# Fitting a minibinder to the RNA polymerase omega subunit

How does a small protein grip a greasy surface bordered by positive charges? That is the problem at this site on the omega subunit of Pseudomonas aeruginosa DNA-directed RNA polymerase. Its hydrophobic side chains favor burial, while nearby arginines and lysines need water or polar partners.

Target sequence: MARVTVEDCLDNVDNRFELVMLATKRARQLATGGKEPKVAWENDKPTVVALREIASGLVDENVVQQEDIVEDEPLFAAFDDEANTEAL

Starting 72-residue binder: SNPAEAERLMRLMEEIRRTFALILMPERLGIGPSEAEVLRLEQSDDEDIAIFSRLYREGIAQGERMVAAALQ

Backbone model:
């Protein structure tokens, strides 16, 4: 049974820089972001699961961007803000 | 030259370094790993870690070449 390879992913991603960018973001989503993978876990770590998702063509930068939208950090100057103080 | 593209690529590479450390080297507290640390991970007996660390090293190296090209 063949392990996923970087070469398998390069059928779907243009180069290794784009691949590492996509795979690291996806692996974080799977490890800490509560996202369910689009392939079976098969006892793989989030890093390899991310590579399998990319190699299968099920995950690309659009999927990663859509699943990260709500994780954008709001402007935290607001929790340090004067408006909150004035409301008291 | 295209310094705006170089800046974009450098920001992306820093995000990759930070995210890699958060996933594989939590003791770094989000500070990107040294080259020696990546090479150690690439030699891991855990094939999952070894494959991902090799991709990281090769991907960052390509990113650095892309920055150099953008600044030519």
């Amino acid at each position: 049974m063949a392990r996923v390879t970087v070469e398998d992913c390069l059928d779907n991603v243009d180069n290794r820089f784009e691949l590492v960018m996509l795979a690291t973001k996806r692996a974080r989503q799977l490890a800490t972001g509560g996202k369910e993978p689009k392939v079976a876990w098969e006892n793989d770590k989030p890093t390899v699961v991310a590579l399998r998702e990319i190699a299968s063509g099920l995950v690309d930068e659009n999927v990663v961007q859509q699943e990260d939208i709500v994780e954008d950090e709001p402007l935290f100057a607001a929790f340090d803000d004067e408006a909150n103080t004035e409301a008291l | 030259s295209n310094p705006a593209e170089a800046e974009r690529l450098m920001r992306l590479m820093e995000e990759i370094r930070r995210t890699f450390a958060l996933i594989l080297m939590p003791e770094r507290l989000g500070i990107g790993p040294s080259e020696a640390e990546v090479l150690r991970l690439e030699q891991s007996d855990d094939e999952d870690i070894a494959i991902f660390s090799r991709l990281y090293r090769e991907g960052i190296a390509q990113g650095e070449r892309m920055v150099a090209a953008a600044l030519q």

All structures and binding effects here are computed, and it would take experiments to confirm them. Each mutant is built on and compared with the reference, the best design so far, and its substitutions are carried forward only where stated. Residues belong to the binder unless assigned to the target.

## T19W and G59D

Do you think T19W with G59D pushes affinity up or down?

Result: Far down, in the prediction. No reliable complex emerges. In the reference, T19 rests against target T24 and R28, while G59 grazes target R16, F17 and V20. Tryptophan's bulk or a buried aspartate could be responsible.

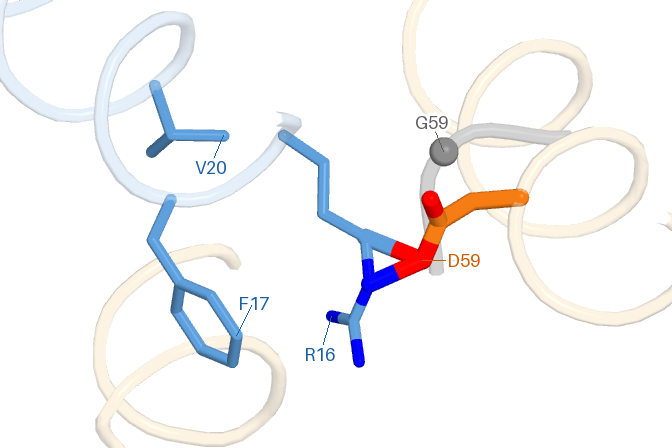
G59D beside target R16, F17 and V20, with the old residue gray, the new one orange and target residues blue. Here and below, any dashes link polar atoms that lie close in one sampled model; the discussion ignores those that don't recur across predictions.

## L12M and D46E

Is the L12M/D46E mutant going to bind worse?

Result: No, predicted binding is about equal. M12 still covers target F17 and M21, and loop residue E46 keeps the salt bridge to target K45. Both substitutions preserve the local chemistry.

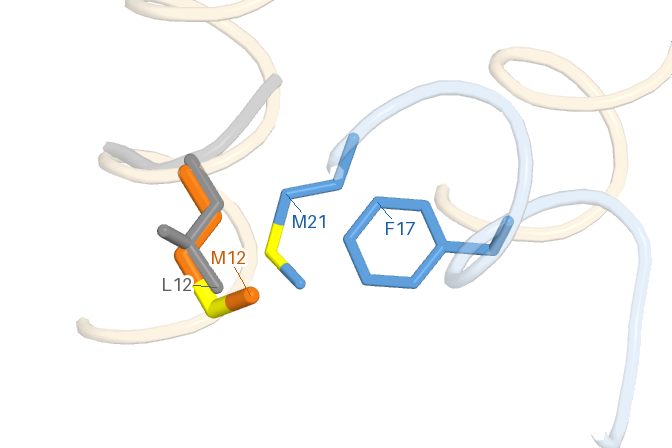
L12M beside target F17 and M21.

## I16V and M66Y

Should I16V and M66Y go into affinity maturation?

Result: Optional; modelled binding seems unaffected. The shorter V16 keeps target V20 and M21 but loses F17. Y66 adds a hydrogen bond to target N15 while Q62 loses one to target R16, perhaps an even trade.

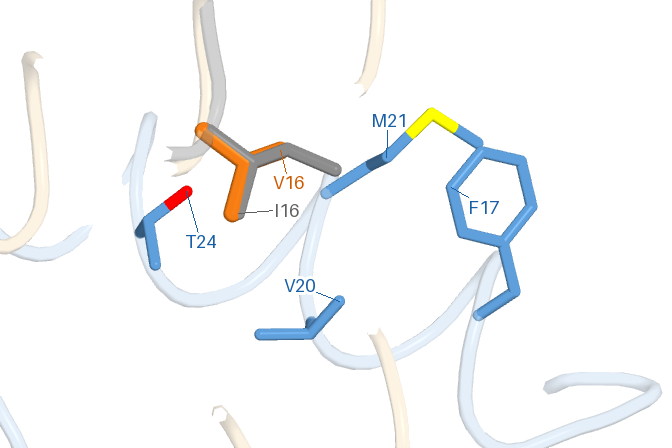
I16V with target F17, V20, M21 and T24.

## F52N and M66F

Which way do F52N and M66F move affinity?

Result: Predicted affinity falls steeply. The binder has no convincing placement. F52 normally nestles among target A23, T24, T47 and L51, which a small, polar asparagine probably covers poorly. M66F, at a contact with target F17, may also contribute.

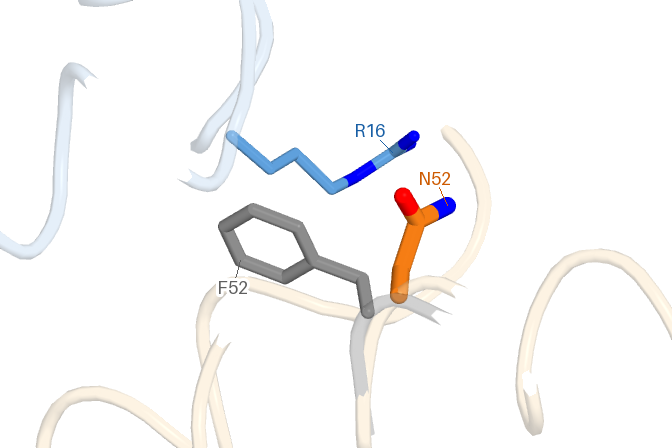
F52N and target R16, with the old binder overlaid on the new pose.

## F52H and E58W

Will F52H with E58W bind worse?

Result: Yes, it is predicted to bind far worse. The pose is uncertain. Histidine is aromatic but more polar than phenylalanine, and tryptophan cannot replace E58's salt bridge to target R16. Either change could matter.

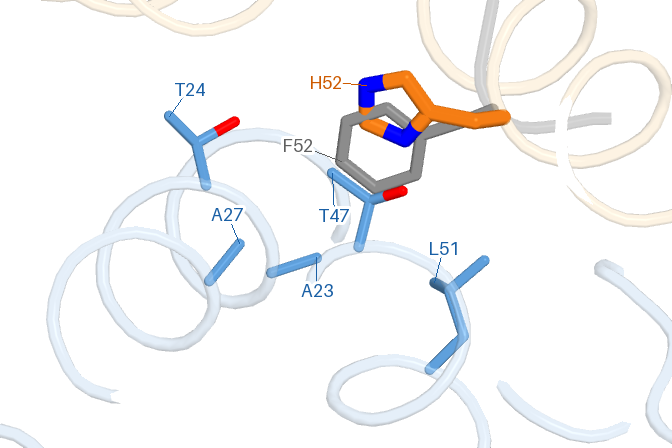
F52H among target A23, T24, A27, T47 and L51.

## T19N and I60M

Do T19N and I60M belong in affinity maturation?

Result: Yes; they boost predicted binding, and this mutant becomes the reference. N19 keeps target T24 but lets go of R28, while position 60 has no steady target contact before or after. The contacts do not explain the gain.

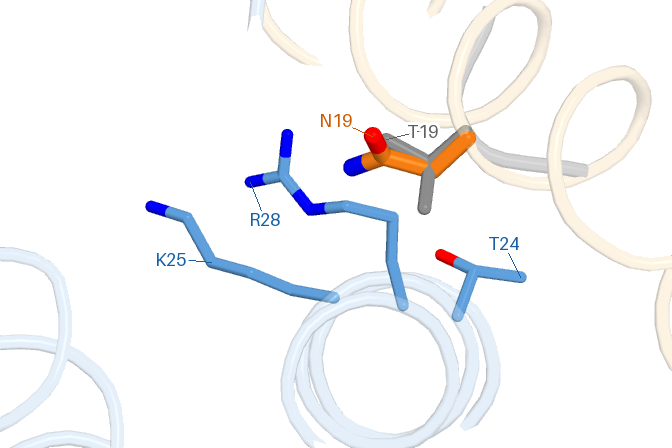
T19N near target T24, K25 and R28, with the old binder overlaid on the new pose.

## E15W, R28W and Q62W

Would you expect binder substitutions E15W, R28W and Q62W to raise or lower affinity?

Result: They lower computed affinity sharply. W15 and W62 still touch the target, but E15's salt bridge to target K25 and Q62's hydrogen bond to the target R16 backbone disappear. Loop position 28 stays uninvolved. Bulk seems a poor replacement for those polar links.

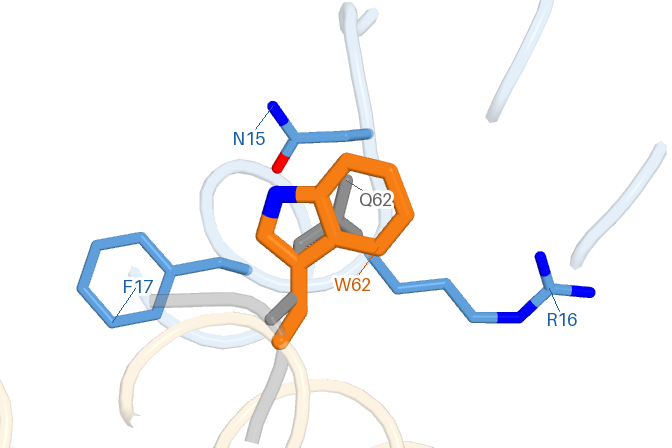
Q62W beside target N15, R16 and F17.

## E15Q and E58D

Does the E15Q/E58D mutant bind less well?

Result: No, about equally in the model. Q15 gives up the salt bridge to target K25, and the shorter D58 touches target R16 without pairing charges. Both bridges appear dispensable, perhaps because water competes for them.

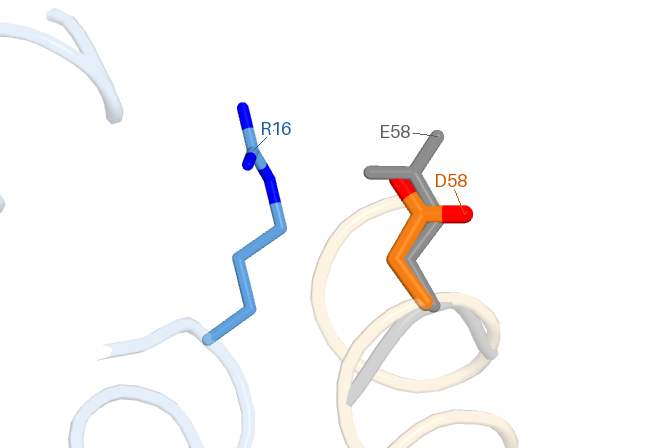
E58D beside target R16.

## R18A and L29G

Are R18A and L29G worth taking forward?

Result: Optional; predicted binding hardly moves. Neither position, in helix 1 and a loop respectively, holds a steady target contact before or after, which plausibly explains the tolerance.

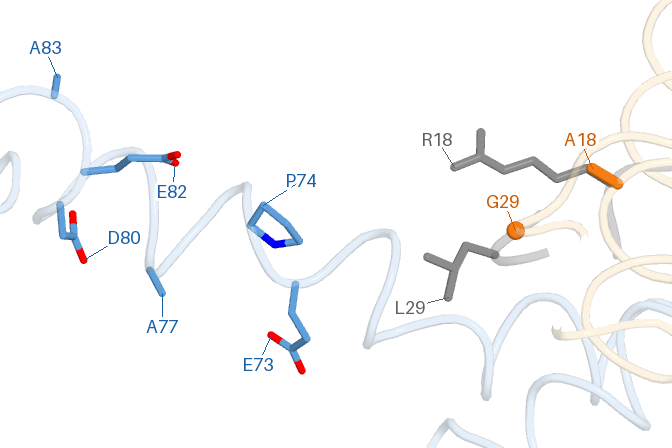
R18A and L29G with target E73, P74, A77, D80, E82 and A83.

## L12Q and I16V

Do L12Q and I16V push affinity up or down?

Result: Neither direction, the prediction suggests. Q12 lies against target F17 and M21 as leucine does, probably using its methylene groups. V16 and L9 both lose target F17, so this part of helix 1 seems forgiving.

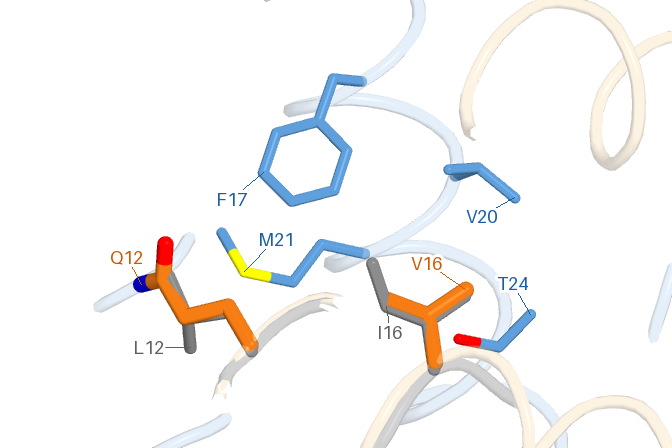
L12Q and I16V with target F17, V20, M21 and T24.

## Y56V and Q62S

Is Y56V with Q62S going to weaken binding?

Result: Yes, predicted binding is far weaker. No dependable pose remains. In the reference, Y56 covers target V20, while Q62 reaches target N15, F17 and the R16 backbone. Shortening both may leave helix 3 poorly supported.

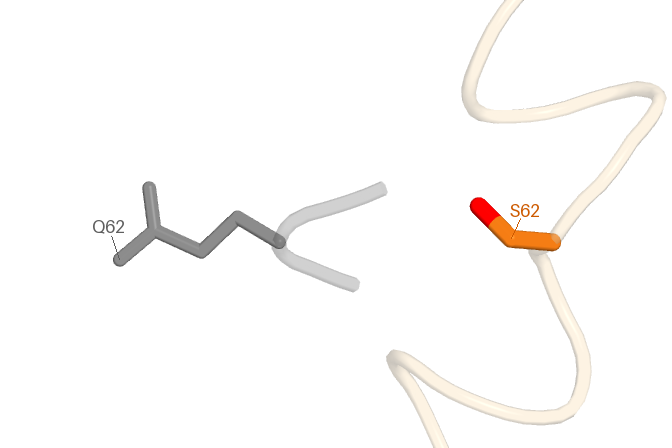
Q62S, with the old binder overlaid on the new pose.

## N19D and L29G

Should affinity maturation include N19D and L29G?

Result: Optional; computed binding is about level. D19 trades contact with target T24 for a salt bridge to target R28, and G29 stays off the interface. Packing lost at L12 and I23 may offset the new charge pair.

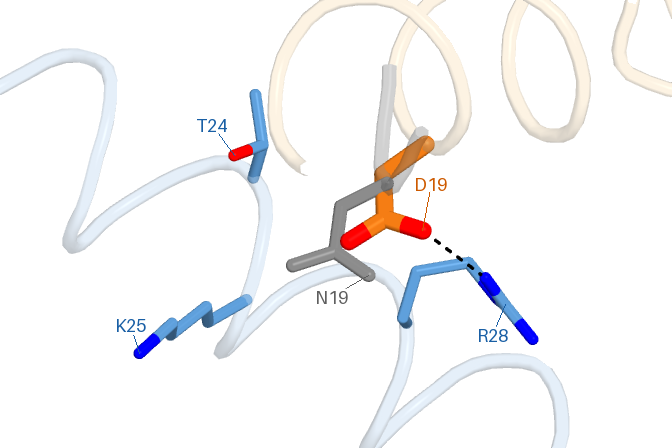
N19D near target T24, K25 and R28.

## I16V and Q62E

Where do you expect I16V and Q62E to send affinity?

Result: Neither up nor down, by prediction. V16 again loses target F17. E62 drops the hydrogen bond to the target R16 backbone but still meets target N15 and F17, suggesting that a polar side chain of glutamine's shape suffices.

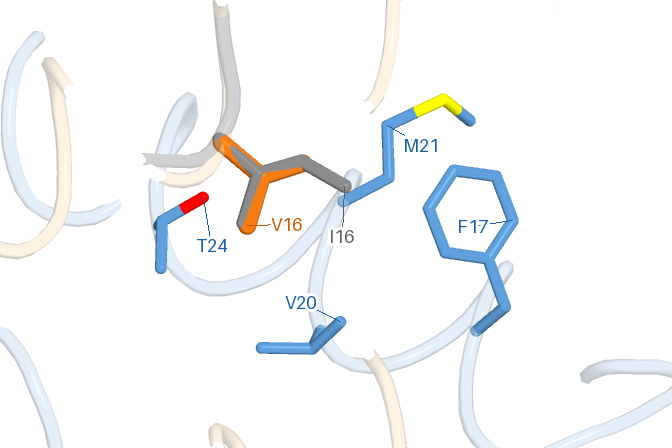
I16V beside target F17, V20, M21 and T24.

## I31V, D48Y and Q62M

Will the I31V/D48Y/Q62M mutant bind worse?

Result: Yes, modelled binding is worse. Y48 gains backbone hydrogen bonds to target M1 and R3, but positions 46 and 48 both lose salt bridges to target K45. M62 loses the hydrogen bond to target R16, and position 31 remains uninvolved. The polar losses may outweigh the gains.

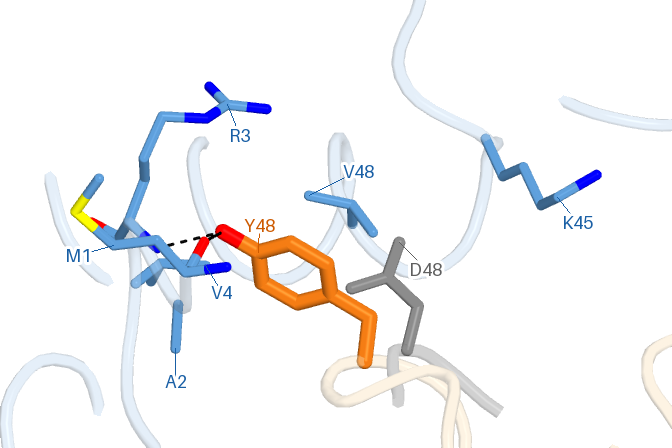
D48Y with target M1, A2, R3, V4, K45 and V48.

## L22R, I23V and I31V

Do L22R, I23V and I31V merit a place in affinity maturation?

Result: Optional; expected binding is similar. R22 pairs with target D80 but, unlike leucine, brings a like charge against target R28, so the effects may cancel. V23 loses target T24, and V31 makes no lasting contact.

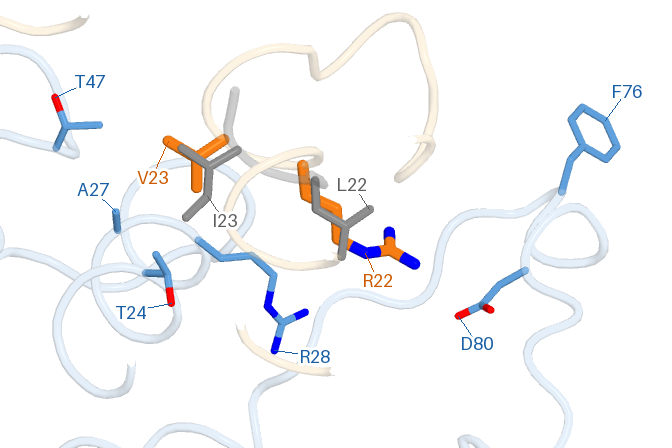
L22R and I23V near target T24, A27, R28 and D80.

## L9I and L29G

Does affinity rise or fall with L9I and L29G?

Result: Predicted affinity rises slightly, making this the new reference. I9 touches target F17 just as leucine does, and G29 has no steady partner. Elsewhere, D48 gains packing against target K45 while F52 loses target L51. Nothing here clearly explains the gain.

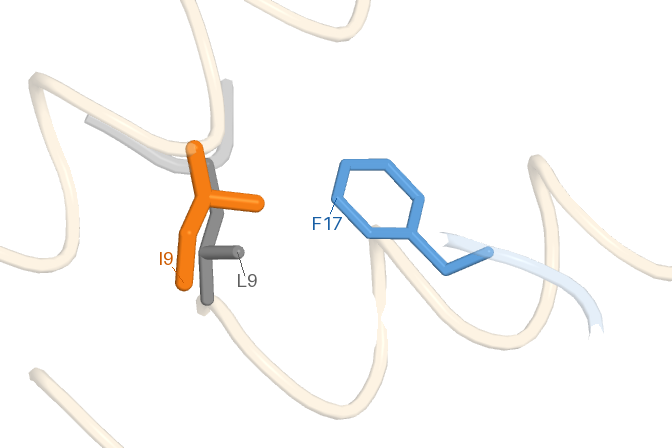
L9I beside target F17.

## I16T, I23V and I51M

Is the I16T/I23V/I51M mutant going to bind worse?

Result: No, slightly better in the model, and it becomes the reference. Whereas I51 only brushes target V6, flexible M51 settles against target L51, which F52 also regains. T16 swaps target F17 for T24, a contact V23 gives up. The added hydrophobic packing may help, though no substitution is tested alone.

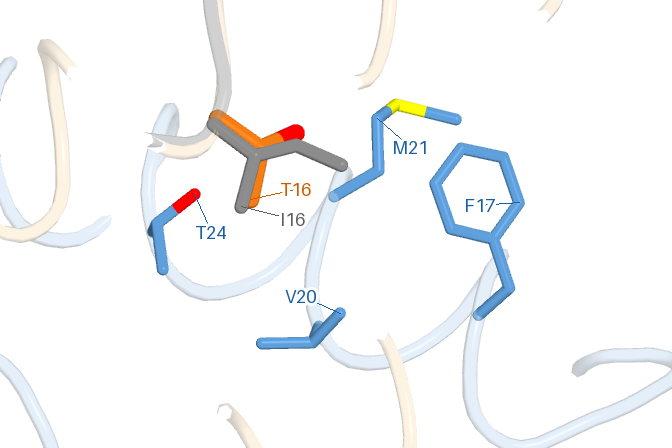
I16T with target F17, V20, M21 and T24.

## M51Y and G59Y

Should M51Y and G59Y go forward?

Result: No; they severely undermine predicted binding. Y51 leaves target L51 for a backbone hydrogen bond to target V4. Y59 presses against target V6, R16 and V20, while T16 and L55 each lose a contact. A ring in glycine's place may disturb the close fit between helices.

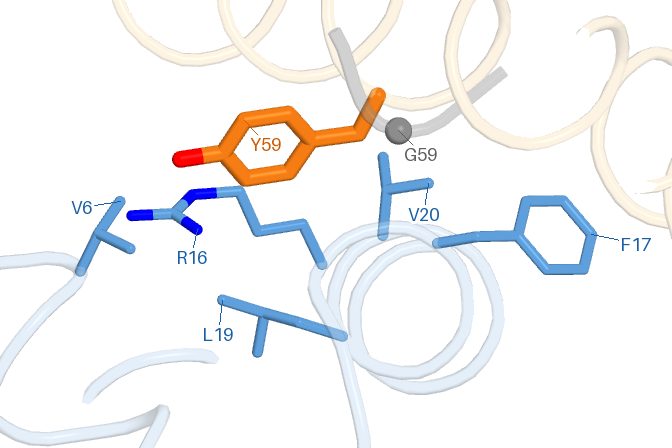
G59Y among target V6, R16, F17, L19 and V20.

## N19W and F52L

What is your guess for N19W with F52L: affinity up or down?

Result: Far down, as computed. W19 still meets target T24, K25 and R28, but lacks the hydrogen bond that the reference's N19 makes to that arginine. L52 keeps target T47 and L51 but loses A23 and T24, suggesting that leucine underfills the site. Either substitution could be at fault.

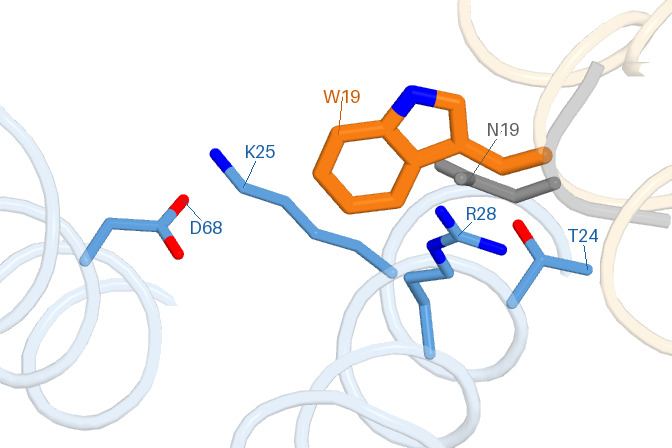
N19W near target T24, K25, R28 and D68.

## What this target wants from a binder

The best design is the I16T/I23V/I51M mutant, which also inherits L9I, T19N, L29G and I60M. It is predicted to bind far better than the start, with a confidently modelled interface.

Final sequence: SNPAEAERIMRLMEETRRNFALVLMPERGGIGPSEAEVLRLEQSDDEDIAMFSRLYREGMAQGERMVAAALQ

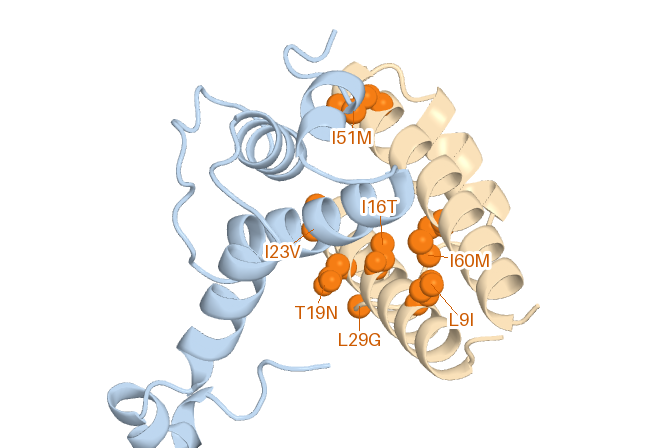
The final complex, with the target pale blue, the binder pale orange and side chains that differ from the start as orange spheres.

The predictions favor a hydrophobic face on helix 3: phenylalanine at 52 against target A23, T24, T47 and L51, methionine beside it at 51, L55 and Y56 over target V20, and tiny glycine at 59. I9, M13 and M66 gather around target F17.

Around that core, they favor polar side chains of modest size: asparagine or aspartate at 19, glutamine or glutamate at 62, and acidic residues at 46 and 48 facing target K45. Positions 12, 16 and 23 accept some variation, and the salt bridges from 15 and 58 appear optional.

The predictions argue against replacing F52 or G59, putting tryptophan at 19 or 62, or shortening 56 and 62 together. Each warning comes from combined substitutions, so the share of any single position remains an inference.